The target is a putative 2'-deoxynucleoside 5'-phosphate N-hydrolase 1 from Podocopida, possibly just one domain of it. The binding site lies along its C-terminal helical stretch and takes in a nearby loop and the N-terminus.

Target sequence: MKMAPQYNIYLCGSIRGGRQDVQIYGKIAEKLKEYGTVLTPFVADPNVRDEEDLDDRAIFERDNGLMAQADVLVAEVTVPSLGVGMELGWALRDKRIPILCLYRPQNELSALVRGLADGNTNQVKDYKEEELDQIIEDFFNILAVKNVAESGDK

Starting minibinder, 93 residues: DPEWLELFRSAENAEEAFERMKALLEIAEELAEEADEGELDITIEELAKLLNILNKLFKRSIEEDGGPSEEVEEIYEAAMAIIARLARYLFNN

Here is the predicted structure of the unmutated complex.
């Protein structure tokens, strides 16, 4: 009997967004906990310190180390962030793990980010807040099917 | 697919869940025949929903017992094997 996979999930999003963004990250993080461990809970912490208060090298090493553990990346990309862009690059080319990008349909999204959608497991989805749970569920359901397809034996 | 979700929504008890697992196995067998004929017409997303429903029904069918009976386990494994074959078909085509 197969057990449902438990993922190490790297959640990222701009920390320079407004209060709405922090609340949305919290909702995403809570839903993601149904599928495993969220490696980056501080992204959704409304009391998270400004990264200007931390040593830049320490922040880099923390995030890079957490990415090394990741099985899945979920990125909220509404507010542009060079840091999120680097994390997407790590997930795509170094880790080669599934990516879910979420954005609100406000402005044009970078073609490089839109192009992450591969018709397979990588998705780029615009959302309204009430759609988040279903989008996340659908993403992990597709990952489960992929895992079953790749599991050749018992 | 709303139609599949309507058919396989939460079961009221373990016996109903098991009966719905058997119905799901029959649907999976029909889909496998369609795949063998080159006529399979479902998406990866629809197959993913079918897998999710199977697992929910399995959990419900054993919830009141200390584990699956041999019969429940056989139906689950048969359905899972077919879903795995369909998944490989869809991801490779």
């Amino acid at each position: 009997m197969k057990m449902a996979p438990q993922y190490n999930i790297y959640l990222c999003g701009s920390i320079r967004g407004g209060r709405q963004d922090v609340q949305i990250y919290g909702k995403i993080a809570e839903k993601l906990k149904e599928y495993g461990t969220v490696l980056t809970p501080f992204v959704a912490d409304p009391n998270v310190r400004d990264e200007e208060d931390l040593d830049d090298r320490a922040i880099f090493e923390r995030d890079n180390g957490l990415m090394a553990q990741a099985d899945v990346l979920v990125a909220e990309v509404t507010v542009p962030s060079l840091g999120v862009g680097m994390e997407l690059g790590w997930a795509l080319r170094d880790k080669r793990i599934p990516i879910l990008c979420l954005y609100r349909p406000q402005n044009e999204l970078s073609a490089l980010v839109r192009g992450l959608a591969d018709g397979n497991t990588n998705q780029v989805k615009d959302y309204k807040e009430e759609e988040l749970d279903q989008i996340i569920e659908d993403f992990f359901n597709i990952l489960a099917v992929k895992n079953v397809a790749e599991s050749g034996d018992k | 697919d709303p139609e599949w979700l309507e058919l396989f929504r939460s079961a009221e008890n373990a016996e109903e869940a098991f009966e719905r697992m058997k119905a799901l196995l029959e649907i999976a067998e029909e889909l496998a025949e369609e795949a063998d004929e080159g006529e399979l017409d479902i998406t990866i997303e629809e197959l993913a929903k079918l897998l999710n429903i199977l697992n929910k029904l399995f959990k419900r069918s054993i919830e009141e017992d200390g584990g699956p009976s041999e019969e429940v386990e056989e139906i689950y494994e048969a359905a899972m094997a077919i879903i795995a074959r369909l998944a490989r078909y869809l991801f490779n085509n």

Every structure and outcome here comes from a prediction, and none has been measured in a laboratory. The binder meets the target with helices 3 and 4. Each mutant is built on the best binder so far, called the reference, and compared with it.

We begin with A87G in helix 4, where the alanine rests against the target's Ala149. The mutant is predicted to gain affinity. Glycine only grazes the target's Val145 and Ala149, but the binder's Arg88 now hydrogen-bonds to the backbone of that alanine. Removing a methyl group may let the helices settle closer together. A87G enters the reference.

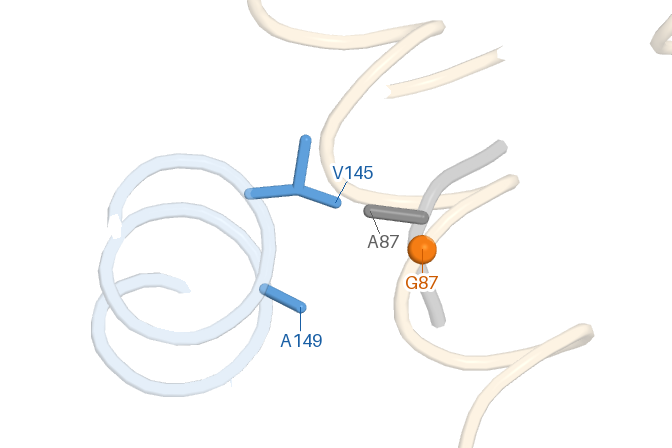
A87G beside the target's Val145 and Ala149, with the old side chain in gray, the new in orange and target residues in blue. Dashes in these pictures mark polar contacts in a single prediction; a bond that most other predictions lack is treated as absent in the text.

Next come E45T in helix 3, and M80E and I83V in helix 4. Glu45 packs against the target's Ile142 and Met80 against its Val148, while Ile83 has no steady contact. The prediction is affinity parity, so the reference stays. Thr45 hardly reaches the target's Ile142, Glu80 retains the methionine's contact, and Val83 makes none. The binder's Leu51 and Phe91 pick up the target's Val148 and Ile142, respectively, perhaps offsetting the looser fit at position 45.

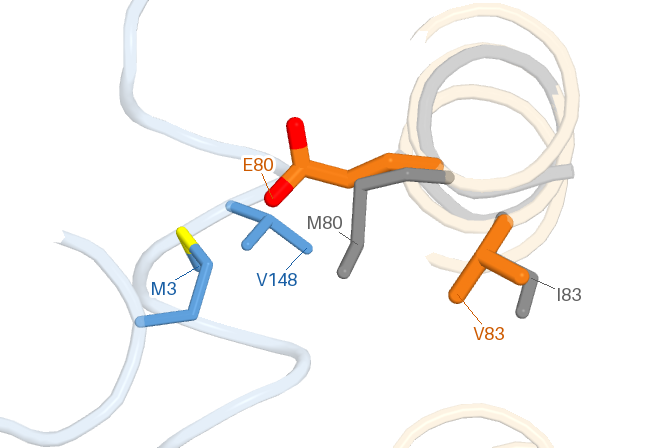
M80E and I83V, with the target's Met3 and Val148.

E45T and M80E now return with two helix 3 mutations, K49R and L51H. Lys49 has no lasting partner, and Leu51 lies against the target's Ala144 and Val145. Carrying all four, the modelled complex appears more stable than the reference. Arg49 forms a salt bridge with the target's Asp138, against which Thr45 also packs. Glu80 pairs with the target's Lys2, and His51 preserves the leucine's contacts. Complementary charges beside the hydrophobic patch plausibly help, though no single mutation can be credited. All four are carried forward.

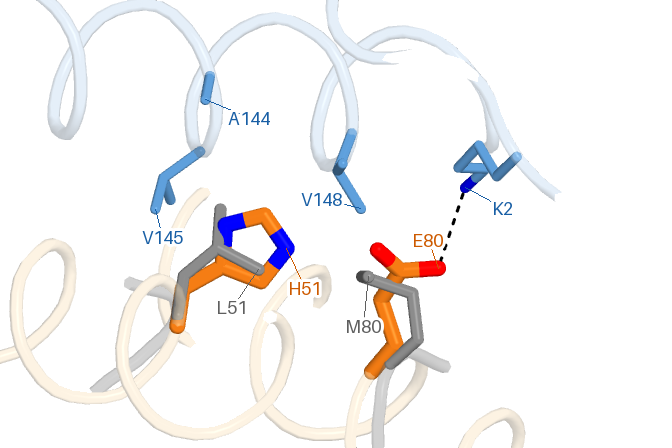
L51H and M80E, with the target's Lys2, Ala144, Val145 and Val148.

The next mutant combines H51T, I62R and A84Q. His51 covers the target's Ala144 and Val145, Ile62 touches its Met1, and Ala84 sits against its Val148. This mutant is predicted to lose much affinity and is set aside. Thr51 keeps only the Val145 contact, Arg62 has no steady partner, and the binder's Glu80 leaves the target's Val148. Gln84 hydrogen-bonds to the target's backbone, and the binder's Arg88 pairs with the target's Asp153, but these polar gains apparently cannot replace the lost packing.

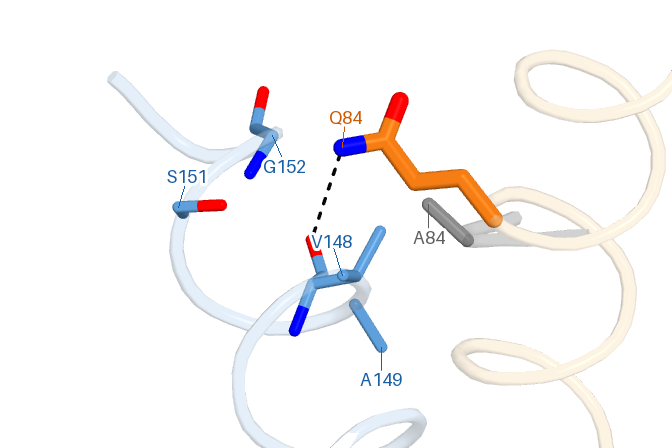
A84Q, with the target's Val148, Ala149, Ser151 and Gly152.

F91Y adds a hydroxyl to a helix 4 ring that contacts the target's Asn120, Ile142, Val145 and Lys146. The result is a predicted loss of affinity, and Phe91 stays. Tyrosine retains the two polar partners but loses both hydrophobic ones. A hydroxyl is costly to bury without a hydrogen bond, which may push the ring out of position.

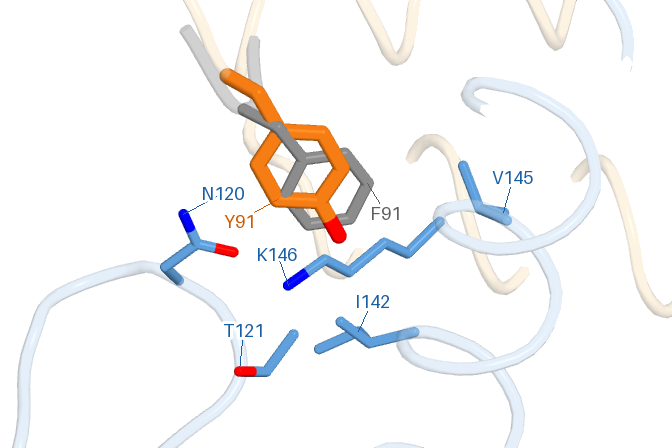
F91Y, with the target's Asn120, Ile142, Val145 and Lys146.

On its own, I83V shortens a side chain that only brushes the target's Val145. With this mutation, the modelled complex appears as stable as the reference. Valine packs against that same residue, so either branched hydrophobic side chain seems adequate. Ile83 is kept.

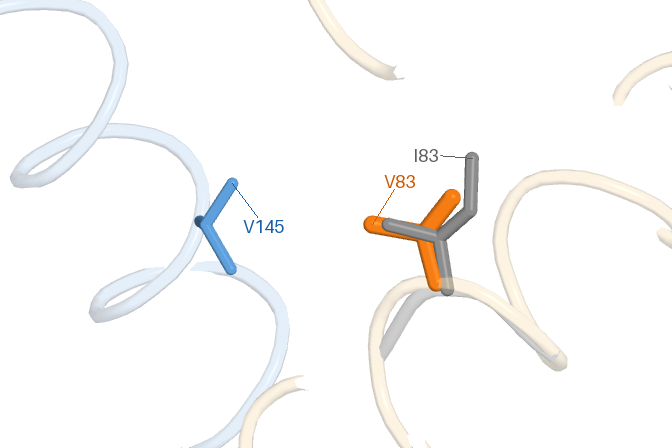
I83V beside the target's Val145.

R88L replaces the arginine that packs on the target's Ala149 and hydrogen-bonds to its backbone. The mutant is expected to match the affinity of the reference, which is left unchanged. Leucine makes only glancing contact with the target's Ala149 and Asp153. The hydrogen bond thus looks dispensable, and may not be what made A87G helpful.

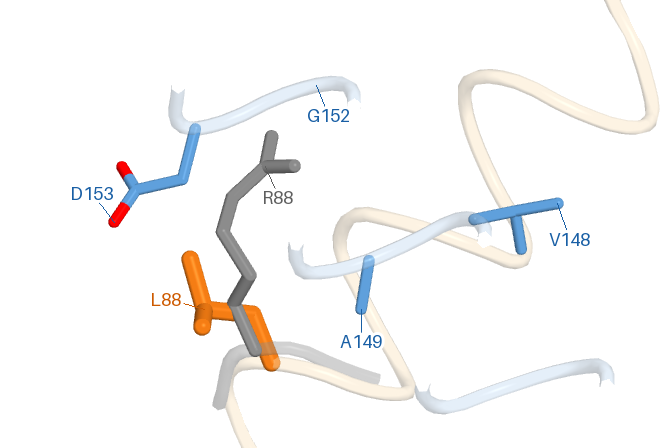
R88L, with the target's Val148, Ala149, Gly152 and Asp153.

R88L is then joined by I44V, R49K and F91V. In helix 3, Ile44 packs against the target's Ile142 and Arg49 pairs with its Asp138, while Phe91 in helix 4 spans the target's loop and helix. A large drop in affinity is predicted, and the mutant is discarded. It cannot be placed on the target with confidence, so its contacts are unknown. Since R88L is tolerated alone, suspicion falls on the other three, which shrink two hydrophobic side chains and alter a salt-bridge partner.

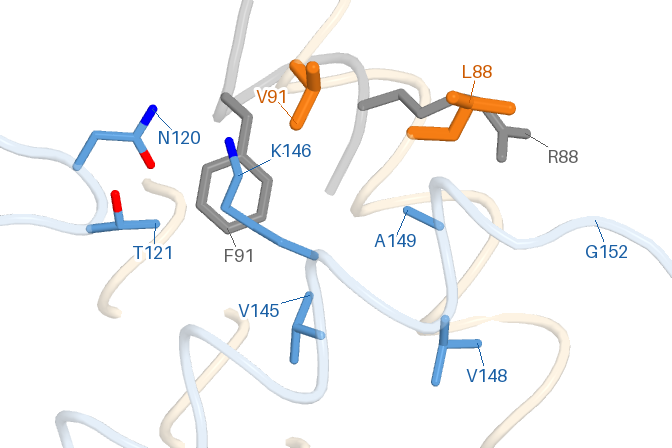
F91V and R88L, with target residues including Asn120, Val145, Lys146 and Ala149.

Another combination is A48I, E80K, I83A and F91W. Ala48, in helix 3, fits against the target's Asn141 and Ile142, and Glu80 pairs with its Lys2. Ile83 skims the target's Val145, which Phe91 also contacts. With these mutations, the modelled complex appears far less stable than the reference, and none is kept. Again no reliable binding pose emerges. Crowding at positions 48 and 91, or repulsion between the new lysine and the target's Lys2, could be responsible.

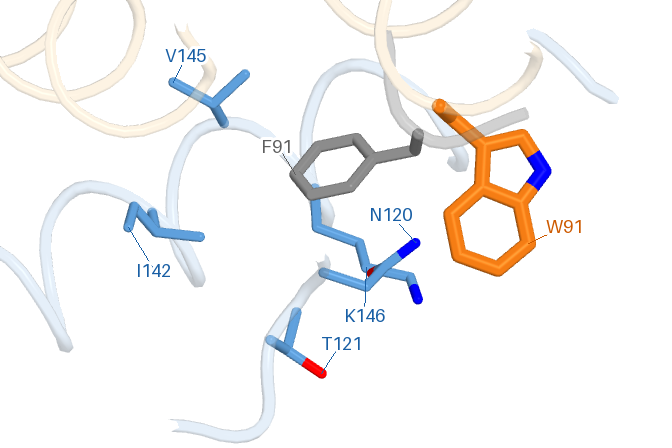
F91W laid onto the reference's pose, with the target's Asn120, Ile142, Val145 and Lys146.

A84T enlarges the alanine facing the target's Val148. The mutant is predicted to lose affinity, so Ala84 remains. Threonine still touches that valine, but the binder's Glu80 no longer does, just as in the mutant containing A84Q. A larger side chain here may hold the helices apart.

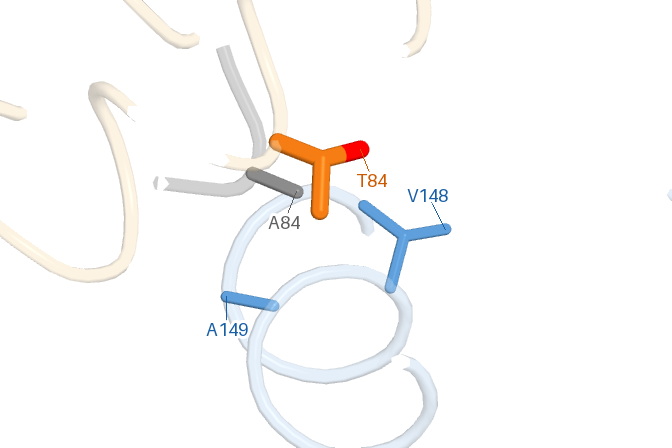
A84T beside the target's Val148 and Ala149.

We next combine A32E in helix 2 with I44L and N55R in helix 3. Of the old residues, only Ile44 has a steady contact, with the target's Ile142. The prediction is an affinity gain. Leu44 reaches both Ile142 and Asn120 on the target, Arg55 lightly touches its Asn141 and Ala144, and Glu32 makes no contact. The binder's Tyr76 takes over the target's Met1 from Ile62, and the binder's Ile83 packs more firmly on the target's Val145. Leucine's reach toward the loop is a plausible cause, but it is not tested alone. All three join the reference.

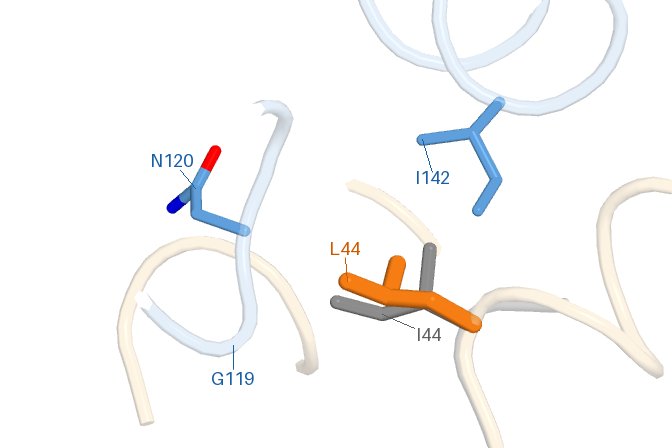
I44L, with the target's Gly119, Asn120 and Ile142.

L25R, S61H and I75T fall in helices 2, 3 and 4, at positions with no steady target contact. Carrying them, the modelled complex appears as stable as the reference, and they are not adopted. The new side chains find no partners either, and the target's Met1 merely passes from the binder's Tyr76 back to Ile62.

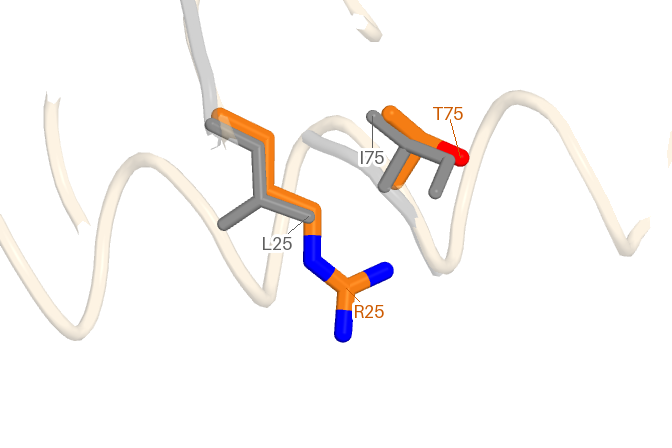
L25R and I75T, with no target residue near enough to draw.

L47N, Y76I and F91H follow. Leu47, in helix 3, grazes the target's Val145, and Tyr76, in helix 4, rests on its Met1. Phe91 has its four packing partners, plus a backbone hydrogen bond with the target's Asn120. The mutant is predicted to lose a great deal of affinity and is dropped. Asn47 and Ile76 keep their predecessors' contacts, but His91 holds only the target's Asn120, by packing and a hydrogen bond. As with tyrosine, a more polar ring gives up the target's Ile142 and Val145. That probably contributes, although the other mutations may share the blame.

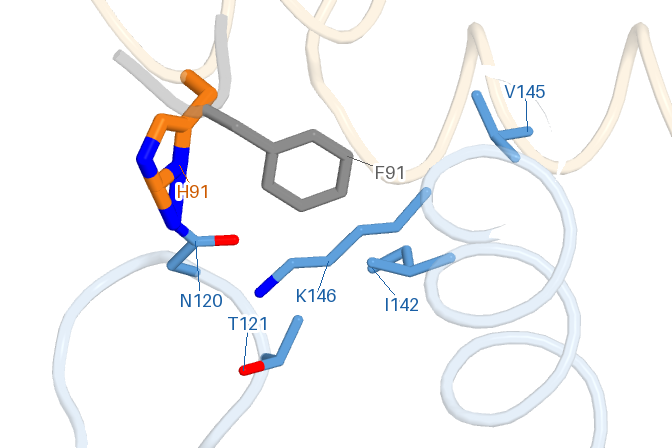
F91H, with the target's Asn120, Ile142, Val145 and Lys146.

S10R changes a loop serine that has no steady contact with the target. Predicted affinity is about level, and the reference stands. The arginine finds no partner either, presumably because it is too far from the site.

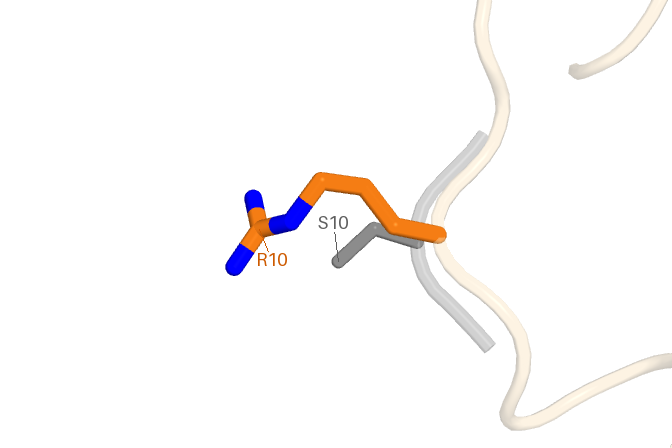
S10R, with no target residue close enough to show.

Y76F, E80D, A84K and R88M all lie along helix 4. Tyr76 touches the target's Met1, Glu80 and Ala84 its Val148, and Arg88 its Ala149. With this set, the modelled complex appears much less stable than the reference, so it is not retained. Phe76, Asp80 and Met88 have no steady contacts, and Lys84 only brushes the target's Ala144, Val145 and Asn147. The binder's His51 and Ile83 lose packing too. A long lysine at position 84 may pry the helix away, though its effect is not isolated.

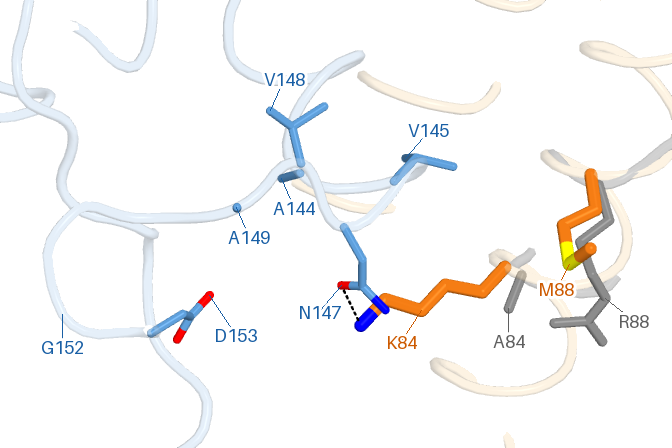
A84K and R88M, with target residues including Ala144, Val145, Asn147, Val148 and Ala149.

K59E reverses the charge of a helix 3 residue with no lasting target partner. The mutant is expected to keep the affinity of the reference. Glutamate is also unpaired, which likely explains why the charge matters so little, and Lys59 stays.

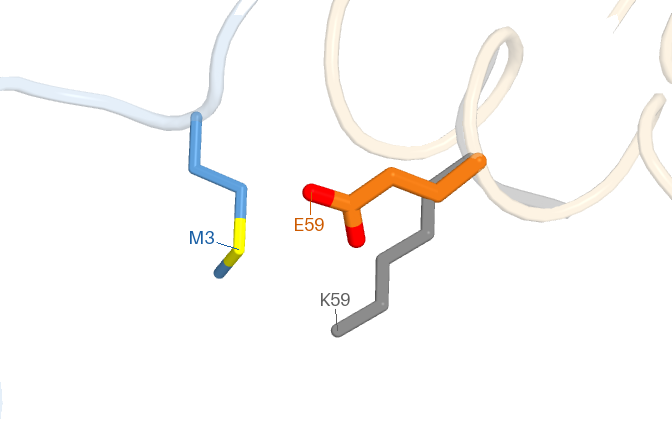
K59E, with the target's Met3.

The best design overall carries A32E, I44L, E45T, K49R, L51H, N55R, M80E and A87G. Its interface is modelled with confidence, and its predicted affinity is far above that of the starting binder.

Final sequence: DPEWLELFRSAENAEEAFERMKALLEIAEELEEEADEGELDITLTELARLHNILRKLFKRSIEEDGGPSEEVEEIYEAAEAIIARLGRYLFNN

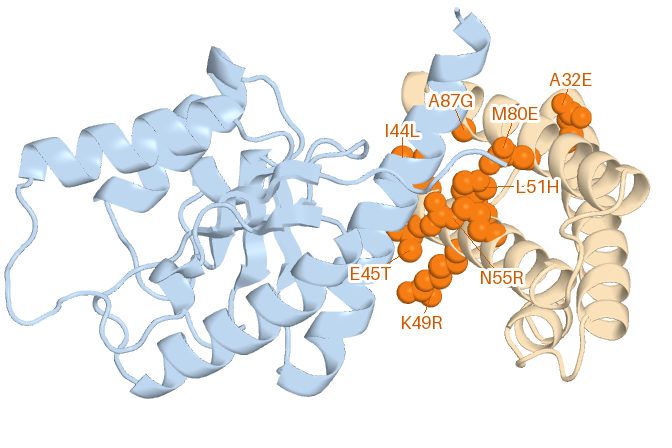
The final complex, with the target in pale blue, the binder in pale orange and side chains that differ from the start as orange spheres.

For this target, the predictions favor close packing along its Ile142, Val145, Val148 and Ala149. On binder helix 4, that means phenylalanine at 91 to span the target's loop and helix, and very small residues at 84 and 87, namely alanine and glycine. Position 83 accepts isoleucine or valine, and position 88 arginine or leucine.

On helix 3, the favored design has Leu44 reaching the target's Asn120 and Ile142, a compact Ala48, and His51 covering the target's Ala144, Val145 and Val148. Beside this patch, the binder's Arg49 and Lys56 pair with the target's Asp138 and Glu137. Support for these choices comes from combined mutations and the final model, so their individual worth is less certain.

The predictions argue against polar rings at binder position 91, extra bulk at 84, and trading packing for new polar contacts. Mutations confined to positions that do not touch the target offer no predicted benefit.